# Side-chain replacements in a minibinder against a Biomphalaria cystatin domain

The target is a cystatin domain-containing protein from Biomphalaria.

Target sequence: MSVPGGLSELKDADEEVRNLIKQVRDDLESRVGTTFTIYEAVSFKTQVVAGLNFFIKIQIEVDIYIHVRIFRPLPYEQTGPEVVSFQLNKSKNDEIEYF

Starting binder sequence: SNFSPLEIGFLPYMTIVLENVLDGALSLEAAKVLFDKYGKIYSEELRRKILEVFEERGVDLEIFQ

The two are predicted to dock like this:
Amino acid sequence: MSVPGGLSELKDADEEVRNLIKQVRDDLESRVGTTFTIYEAVSFKTQVVAGLNFFIKIQIEVDIYIHVRIFRPLPYEQTGPEVVSFQLNKSKNDEIEYF
Amino acid sequence: SNFSPLEIGFLPYMTIVLENVLDGALSLEAAKVLFDKYGKIYSEELRRKILEVFEERGVDLEIFQ
């Protein structure tokens, strides 16, 4: 069964999310086409699927943020998290929306 | 640890599932479906620990019977 949930409330970043974005940093930098000087998880929302979608606000400059969608598969699937998509040029207060 | 590598990852997963239920983003019935679906993967000890987390957060466990 694969009944996706809705998007969660906004939550402050925690160690789980900080570790998650650490795992995908190299891939994300490659796909965005730049190296990040700042790389700090700020806040996130989740969606329950067959696994989890994380929608994460990441600070990459003093006043510049990105939103990144990361799929984390179920524990038994033996694959790591995957950057699904991202949105550039976000500000601190831009709401995290489904994408 | 007392849990296999497969089981170790499942507790954080079900914790986020529970948080989504509490946020109103997922129904408790859907969480039960996920809990039962994957219950064949983990030990009775892990199952009990997951239910303890649910109960600590105020979830009525009757639906899980």
């Amino acid at each position: 069964m694969s009944v996706p949930g809705g998007l969660s409330e906004l939550k402050d970043a925690d160690e789980e999310v900080r570790n998650l974005i650490k795992q995908v940093r190299d891939d994300l930098e490659s796909r965005v086409g730049t190296t990040f000087t700042i790389y700090e998880a700020v806040s996130f929302k989740t969606q329950v699927v067959a696994g989890l979608n994380f929608f994460i606000k990441i600070q990459i400059e003093v006043d510049i943020y990105i939103h990144v969608r990361i799929f984390r598969p179920l524990p038994y699937e033996q694959t790591g998290p995957e950057v699904v998509s991202f949105q550039l040029n976000k500000s601190k207060n831009d709401e995290i929306e489904y994408f | 640890s007392n849990f296999s590598p497969l089981e170790i990852g499942f507790l954080p997963y079900m914790t986020i599932v529970l948080e989504n239920v509490l946020d109103g983003a997922l129904s408790l019935e859907a969480a039960k479906v996920l809990f039962d679906k994957y219950g064949k993967i983990y030990s009775e000890e892990l199952r009990r620990k997951i239910l303890e987390v649910f109960e600590e957060r105020g979830v009525d466990l009757e639906i899980f019977q």

Every structure and binding outcome described here is predicted by computation rather than measured.

## 1. E19D+N20S+D23E

E19D+N20S+D23E in the starting binder, the initial template, brings a probable large impairment of binding. In the template, N20 hydrogen-bonds to target T46 and rests against V48, D23 engages the target's E9 backbone and K11, and E19 grazes that lysine. The variant cannot be placed reliably. Altered side-chain lengths may misalign these polar contacts, but no single replacement can be blamed.

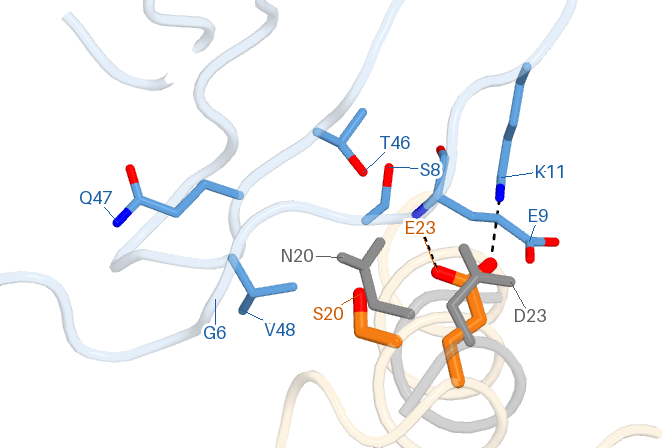
D23E and N20S near target E9, K11, T46 and V48, with old side chains gray, new ones orange and target residues blue. These views use one predicted model apiece and draw its polar contacts as dashes; the text follows the consensus of the predictions, so the two can differ.

## 2. P12I

Given P12I, the design is expected to fall far short of the template in binding. Binder P12, in the first helix, only brushes target E16, yet isoleucine there leaves no dependable model of the complex. So marginal a contact does not explain the loss.

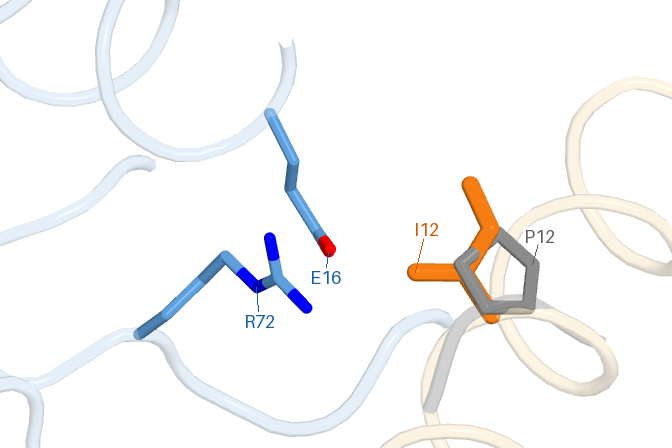
P12I laid onto the template's pose, near target E16 and R72.

## 3. I16L+E19R+D23E

The computed verdict on I16L+E19R+D23E is greatly reduced binding. Binder I16 originally sits against target T46, L52 and F54, whereas the variant finds no convincing position. Leucine may fit that patch poorly, arginine may repel target K11, or the longer glutamate may miss the target's E9 backbone.

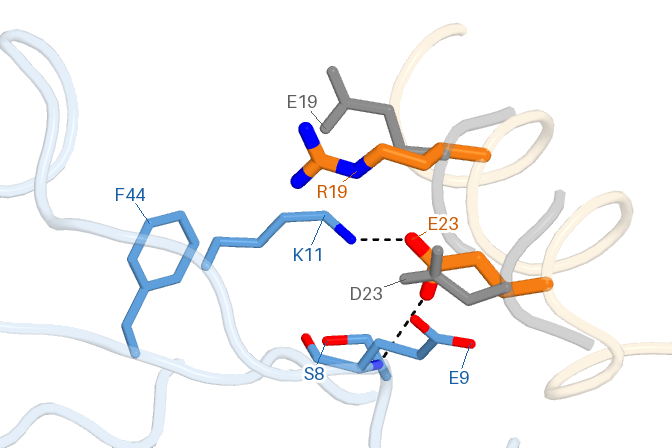
D23E and E19R beside target S8, E9, K11 and F44.

## 4. I16R+N20E+V33L

The predicted consequence of I16R+N20E+V33L is severely weakened binding. Charged groups replace the nonpolar I16 and the neutral N20, both facing the target's strands, while V33 in the second helix had touched target M1. No trustworthy complex emerges, plausibly because burying charge is costly, although the replacements are not separated.

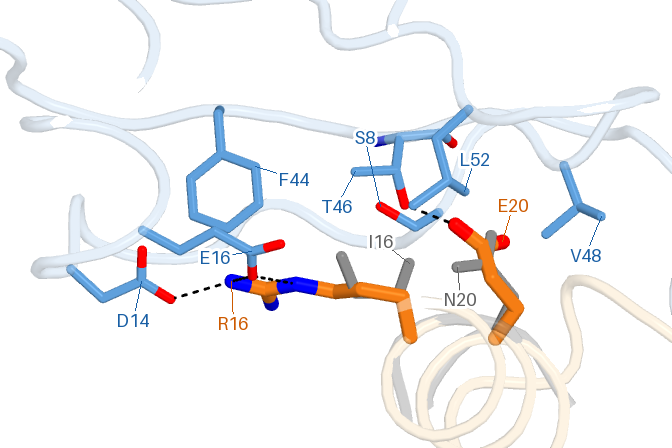
I16R and N20E with target E16, T46, V48 and L52.

## 5. P12R

P12R yields a probable large improvement in binding. Like the proline, the arginine only skims target E16, so direct contacts do not account for the gain. Attraction to that glutamate at a distance, or a more regular helix, may contribute; removing proline is evidently insufficient, since P12I does that too. This design becomes the template.

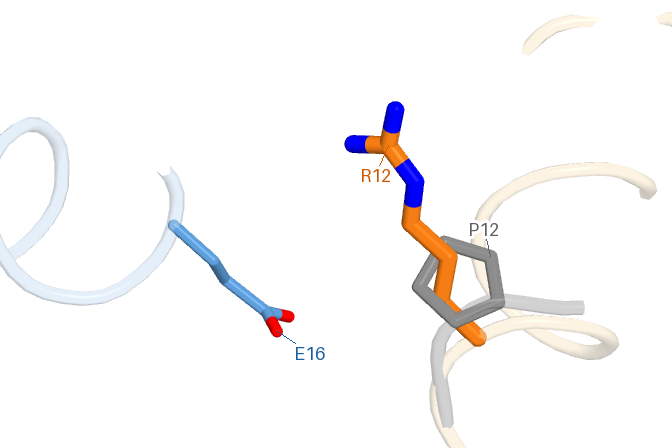
P12R beside target E16.

## 6. E19V

Given E19V, the design is expected to roughly equal the template in binding. Both glutamate and valine at this first-helix position make only glancing contact with target K11, suggesting that the charge contributes little in this template. E19 is retained.

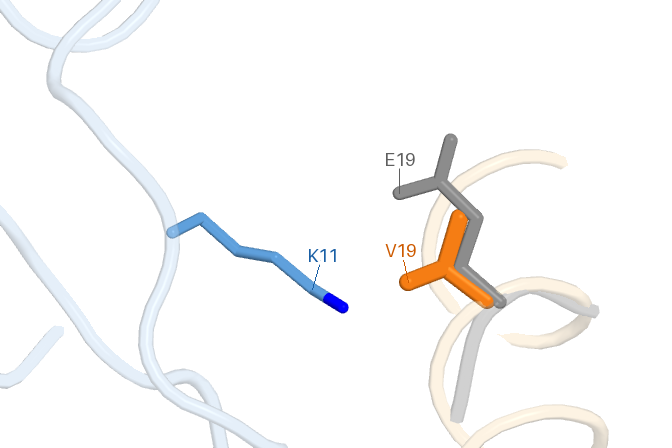
E19V beside target K11.

## 7. Y38A

The modelled verdict on Y38A is reduced binding. From the binder's second helix, Y38 lies against target loop residues A50 and L74. Alanine keeps no lasting contact, so the loss probably reflects the nonpolar surface left uncovered.

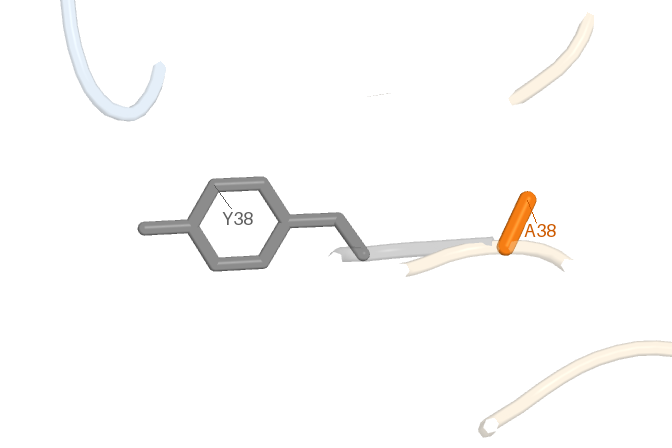
Y38A, with the old binder laid onto the new pose and no target residue near enough to draw.

## 8. I8E+A25S+I41P

The predicted consequence of I8E+A25S+I41P is strengthened binding. Binder position 8 has no persistent contact before or after, S25 keeps the loop's backbone hydrogen bond with target G6, and P41 gives up the isoleucine's contact with target Y76.

The gains appear elsewhere. Binder R12 now forms a salt bridge with target E16, and binder E19 takes over the bridge to target K11 from D23, which settles against target S8. The replacements may therefore adjust how the first helix sits, though none can be credited individually. All three carry forward in the new template.

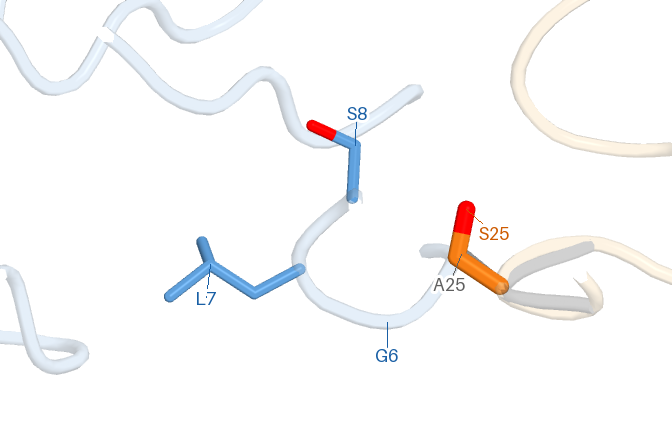
A25S alongside target G6, L7 and S8.

## 9. Y13S

Y13S means a probable severe impairment of binding. In the template's first helix, Y13 hydrogen-bonds to the backbone of target V49 and nestles against G51, L52 and L74. With serine, the binder has no reliable placement. Its hydroxyl presumably cannot reach as far, and nothing substitutes for the ring.

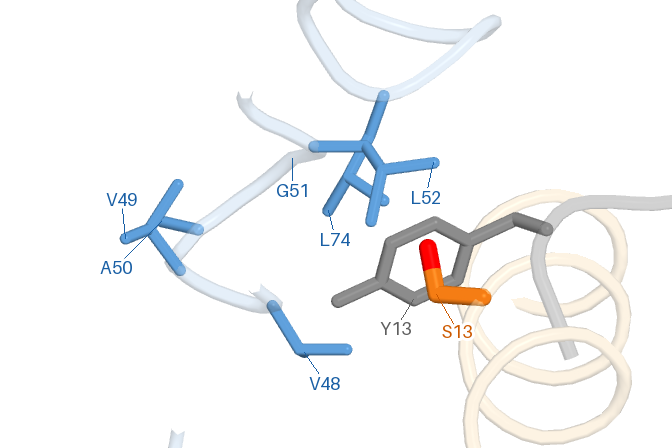
Y13S among target V49, G51, L52 and L74.

## 10. Y13T

Given Y13T, binding is expected to fall well below the template's. Threonine still touches target L52 but loses G51, L74 and the bond to the V49 backbone. Binder I16 gains contact with target F54, which apparently cannot compensate. A small hydroxyl-bearing residue again seems unable to fill the tyrosine's site.

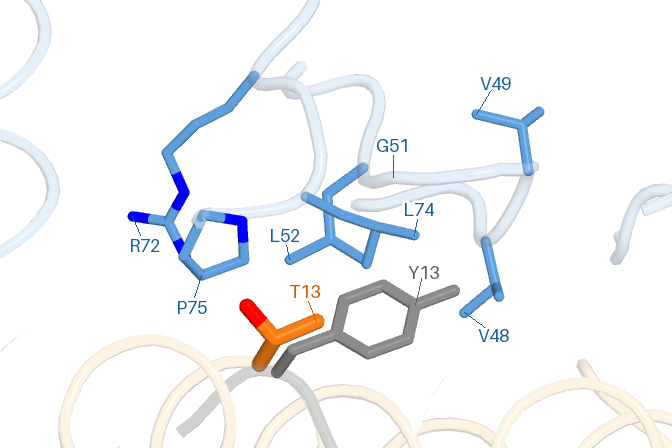
Y13T with target V49, G51, L52 and L74.

## 11. L6E+F10L+L26Q

The computed verdict on L6E+F10L+L26Q is reduced binding. Binder position 6 exchanges target P75 and Q78 for Y76, while L10 meets target P75 more fully than phenylalanine did. In the binder's loop, Q26 trades packing against target V48 for a hydrogen bond to the V3 backbone, and binder Y38 loses target A50. The lost nonpolar contacts may outweigh the new bond.

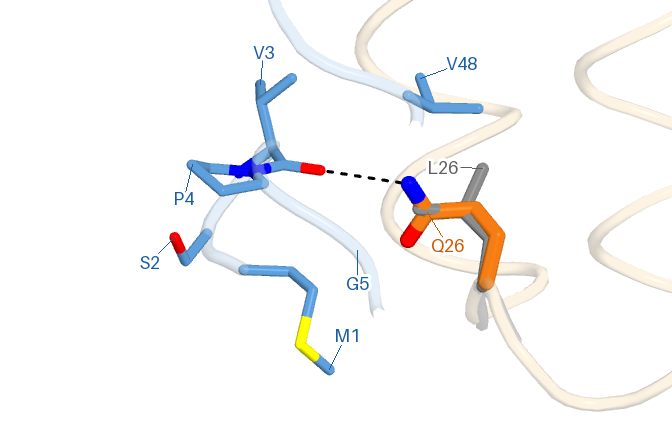
L26Q near target M1, V3, G5 and V48.

## 12. Y13G+S25N+L34Y

The expected consequence of Y13G+S25N+L34Y is greatly weakened binding. No credible bound arrangement remains. Losing the Y13 side chain could suffice, judging from designs 9 and 10. That leaves unknown the effects of replacing S25, beside target G6, and enlarging L34, which grazes target V48 and V49.

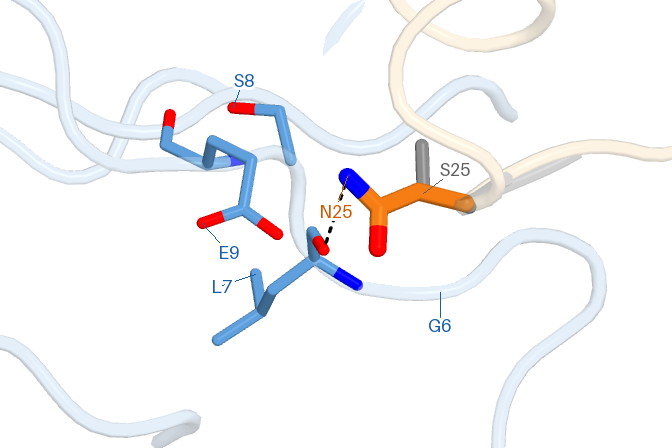
S25N beside target G6, L7, S8 and E9.

## 13. R12S+Y13F+D23Y

R12S+Y13F+D23Y brings a probable large impairment of binding. Binder S12 offers target E16 a hydrogen bond instead of a salt bridge. F13 preserves the ring's packing but cannot bond to the target's V49 backbone, and Y23 stays against target S8 and E9 without the E9 backbone bond. Binder Y38 also loses target A50. Since most packing survives, the polar interactions appear important, at least collectively.

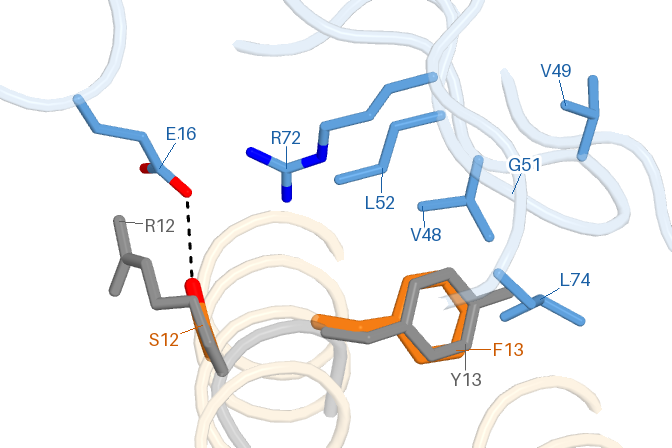
Y13F and R12S with target E16, V49, G51, L52 and L74.

## 14. Y38L

Given Y38L, the design is expected to fall short of the template in binding. Leucine maintains contact with target L74 but not A50. Together with Y38A, this suggests that the position needs the tyrosine's reach to span both target loops.

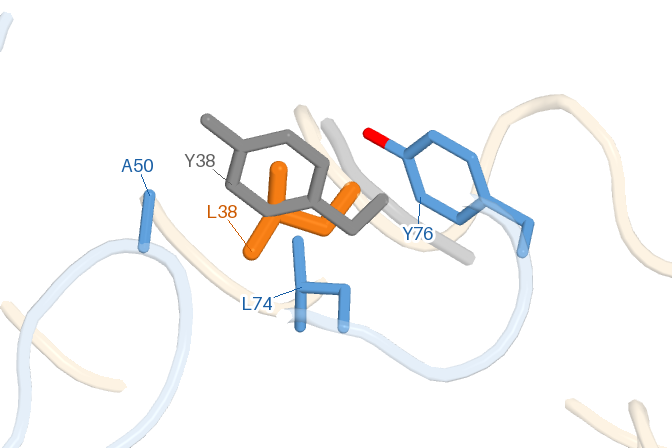
Y38L near target A50, L74 and Y76.

## 15. L6F+I16L+A30S

The predicted verdict on L6F+I16L+A30S is sharply reduced binding. Binder F6 keeps target Q78 but loses P75, and L16 keeps target L52 but loses T46. S30 adds only faint contact with target M1 and V3, while the bridge from binder E19 to target K11 disappears. Isoleucine's branching may suit the strand surface, but here, as in design 3, I16L is not tested alone.

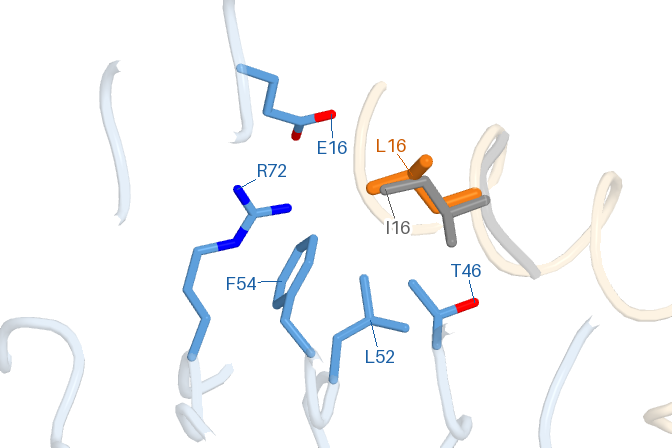
I16L facing target T46, L52 and F54.

## 16. L6H+R12E+L26F

The modelled consequence of L6H+R12E+L26F is weakened binding. Binder H6 merely brushes target P75 and Y76, whereas F26 preserves contact with target V48. E12 places a negative charge near target E16 but forms a salt bridge with target R72. Repulsion and looser packing at position 6 may both hurt, with the new bridge perhaps softening the loss.

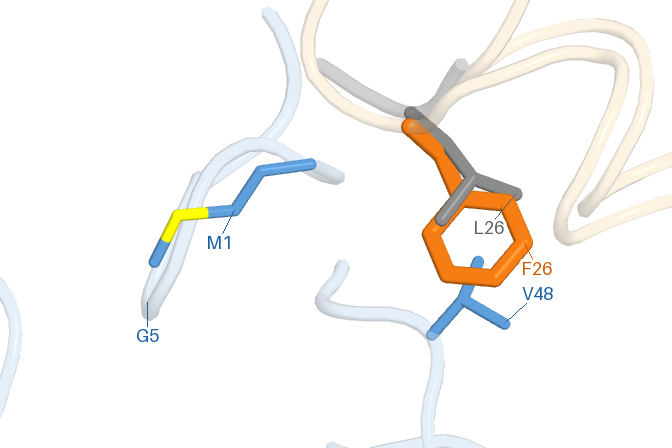
L26F with target M1, G5 and V48.

## 17. V17T

V17T gives a probable impairment of binding. Threonine, similar in shape to valine, still meets target V48 from the first helix, and binder Y13 now touches that residue too. With no contact lost, a likely cost is the placement of a hydroxyl against a nonpolar side chain.

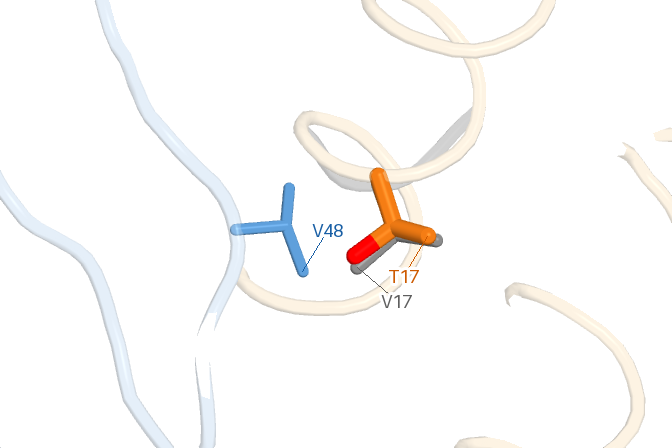
V17T against target V48.

## 18. N20W

Given N20W, the design is expected to bind far more weakly than the template. Binder N20 hydrogen-bonds to both the backbone and side chain of target T46 while lying against V48. Tryptophan leaves the complex without a dependable structure, probably because its bulky ring neither fits nor reproduces the amide's bonding.

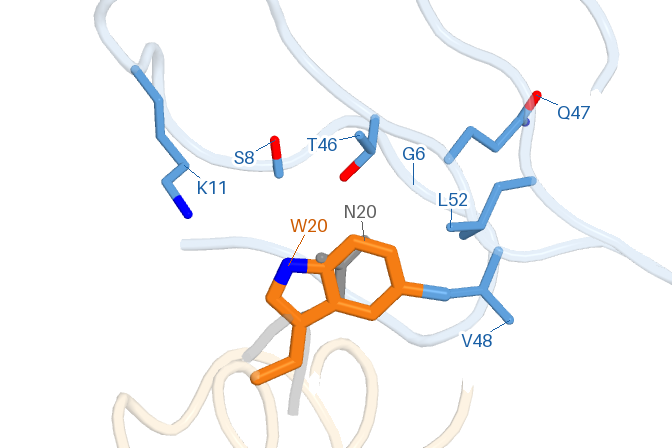
N20W near target T46, Q47 and V48.

## The final design and the target's preferences

Design 8, carrying I8E+P12R+A25S+I41P relative to the start, is the best overall. Its interface is modelled with confidence, and it is predicted to bind far better than the starting binder.

Final sequence: SNFSPLEEGFLRYMTIVLENVLDGSLSLEAAKVLFDKYGKPYSEELRRKILEVFEERGVDLEIFQ

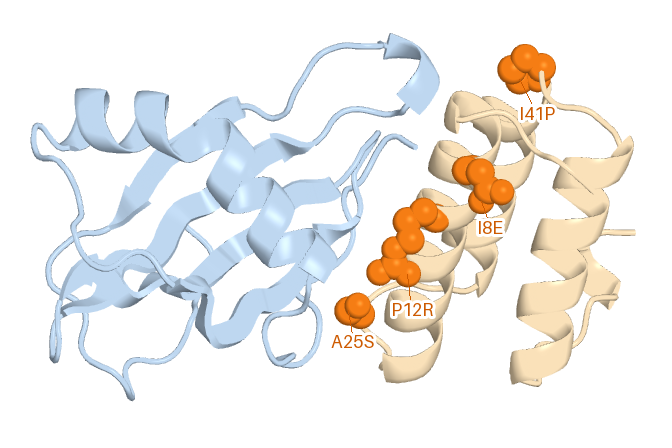
The final complex, with the target pale blue, the binder pale orange and side chains that differ from the start as orange spheres.

The predictions favor an interface carried by the binder's first helix. Position 13 suits tyrosine, whose ring covers target G51, L52 and L74 while its hydroxyl reaches the V49 backbone. Nonpolar I16 and V17 cover target L52 and V48, and a compact amide at position 20 bonds to target T46. Arginine is preferred at position 12, near target E16. Binder D23 bonds to the target's E9 backbone, though it is never replaced alone, and E19 appears tolerant, at least before its bridge to target K11 forms.

Around this core, the models favor tyrosine at binder position 38, spanning target A50 and L74, and more tentatively leucines at 6 and 26. They argue against smaller residues at 13 or 38, isoleucine at 12, a polar group at 17 and great bulk at 20.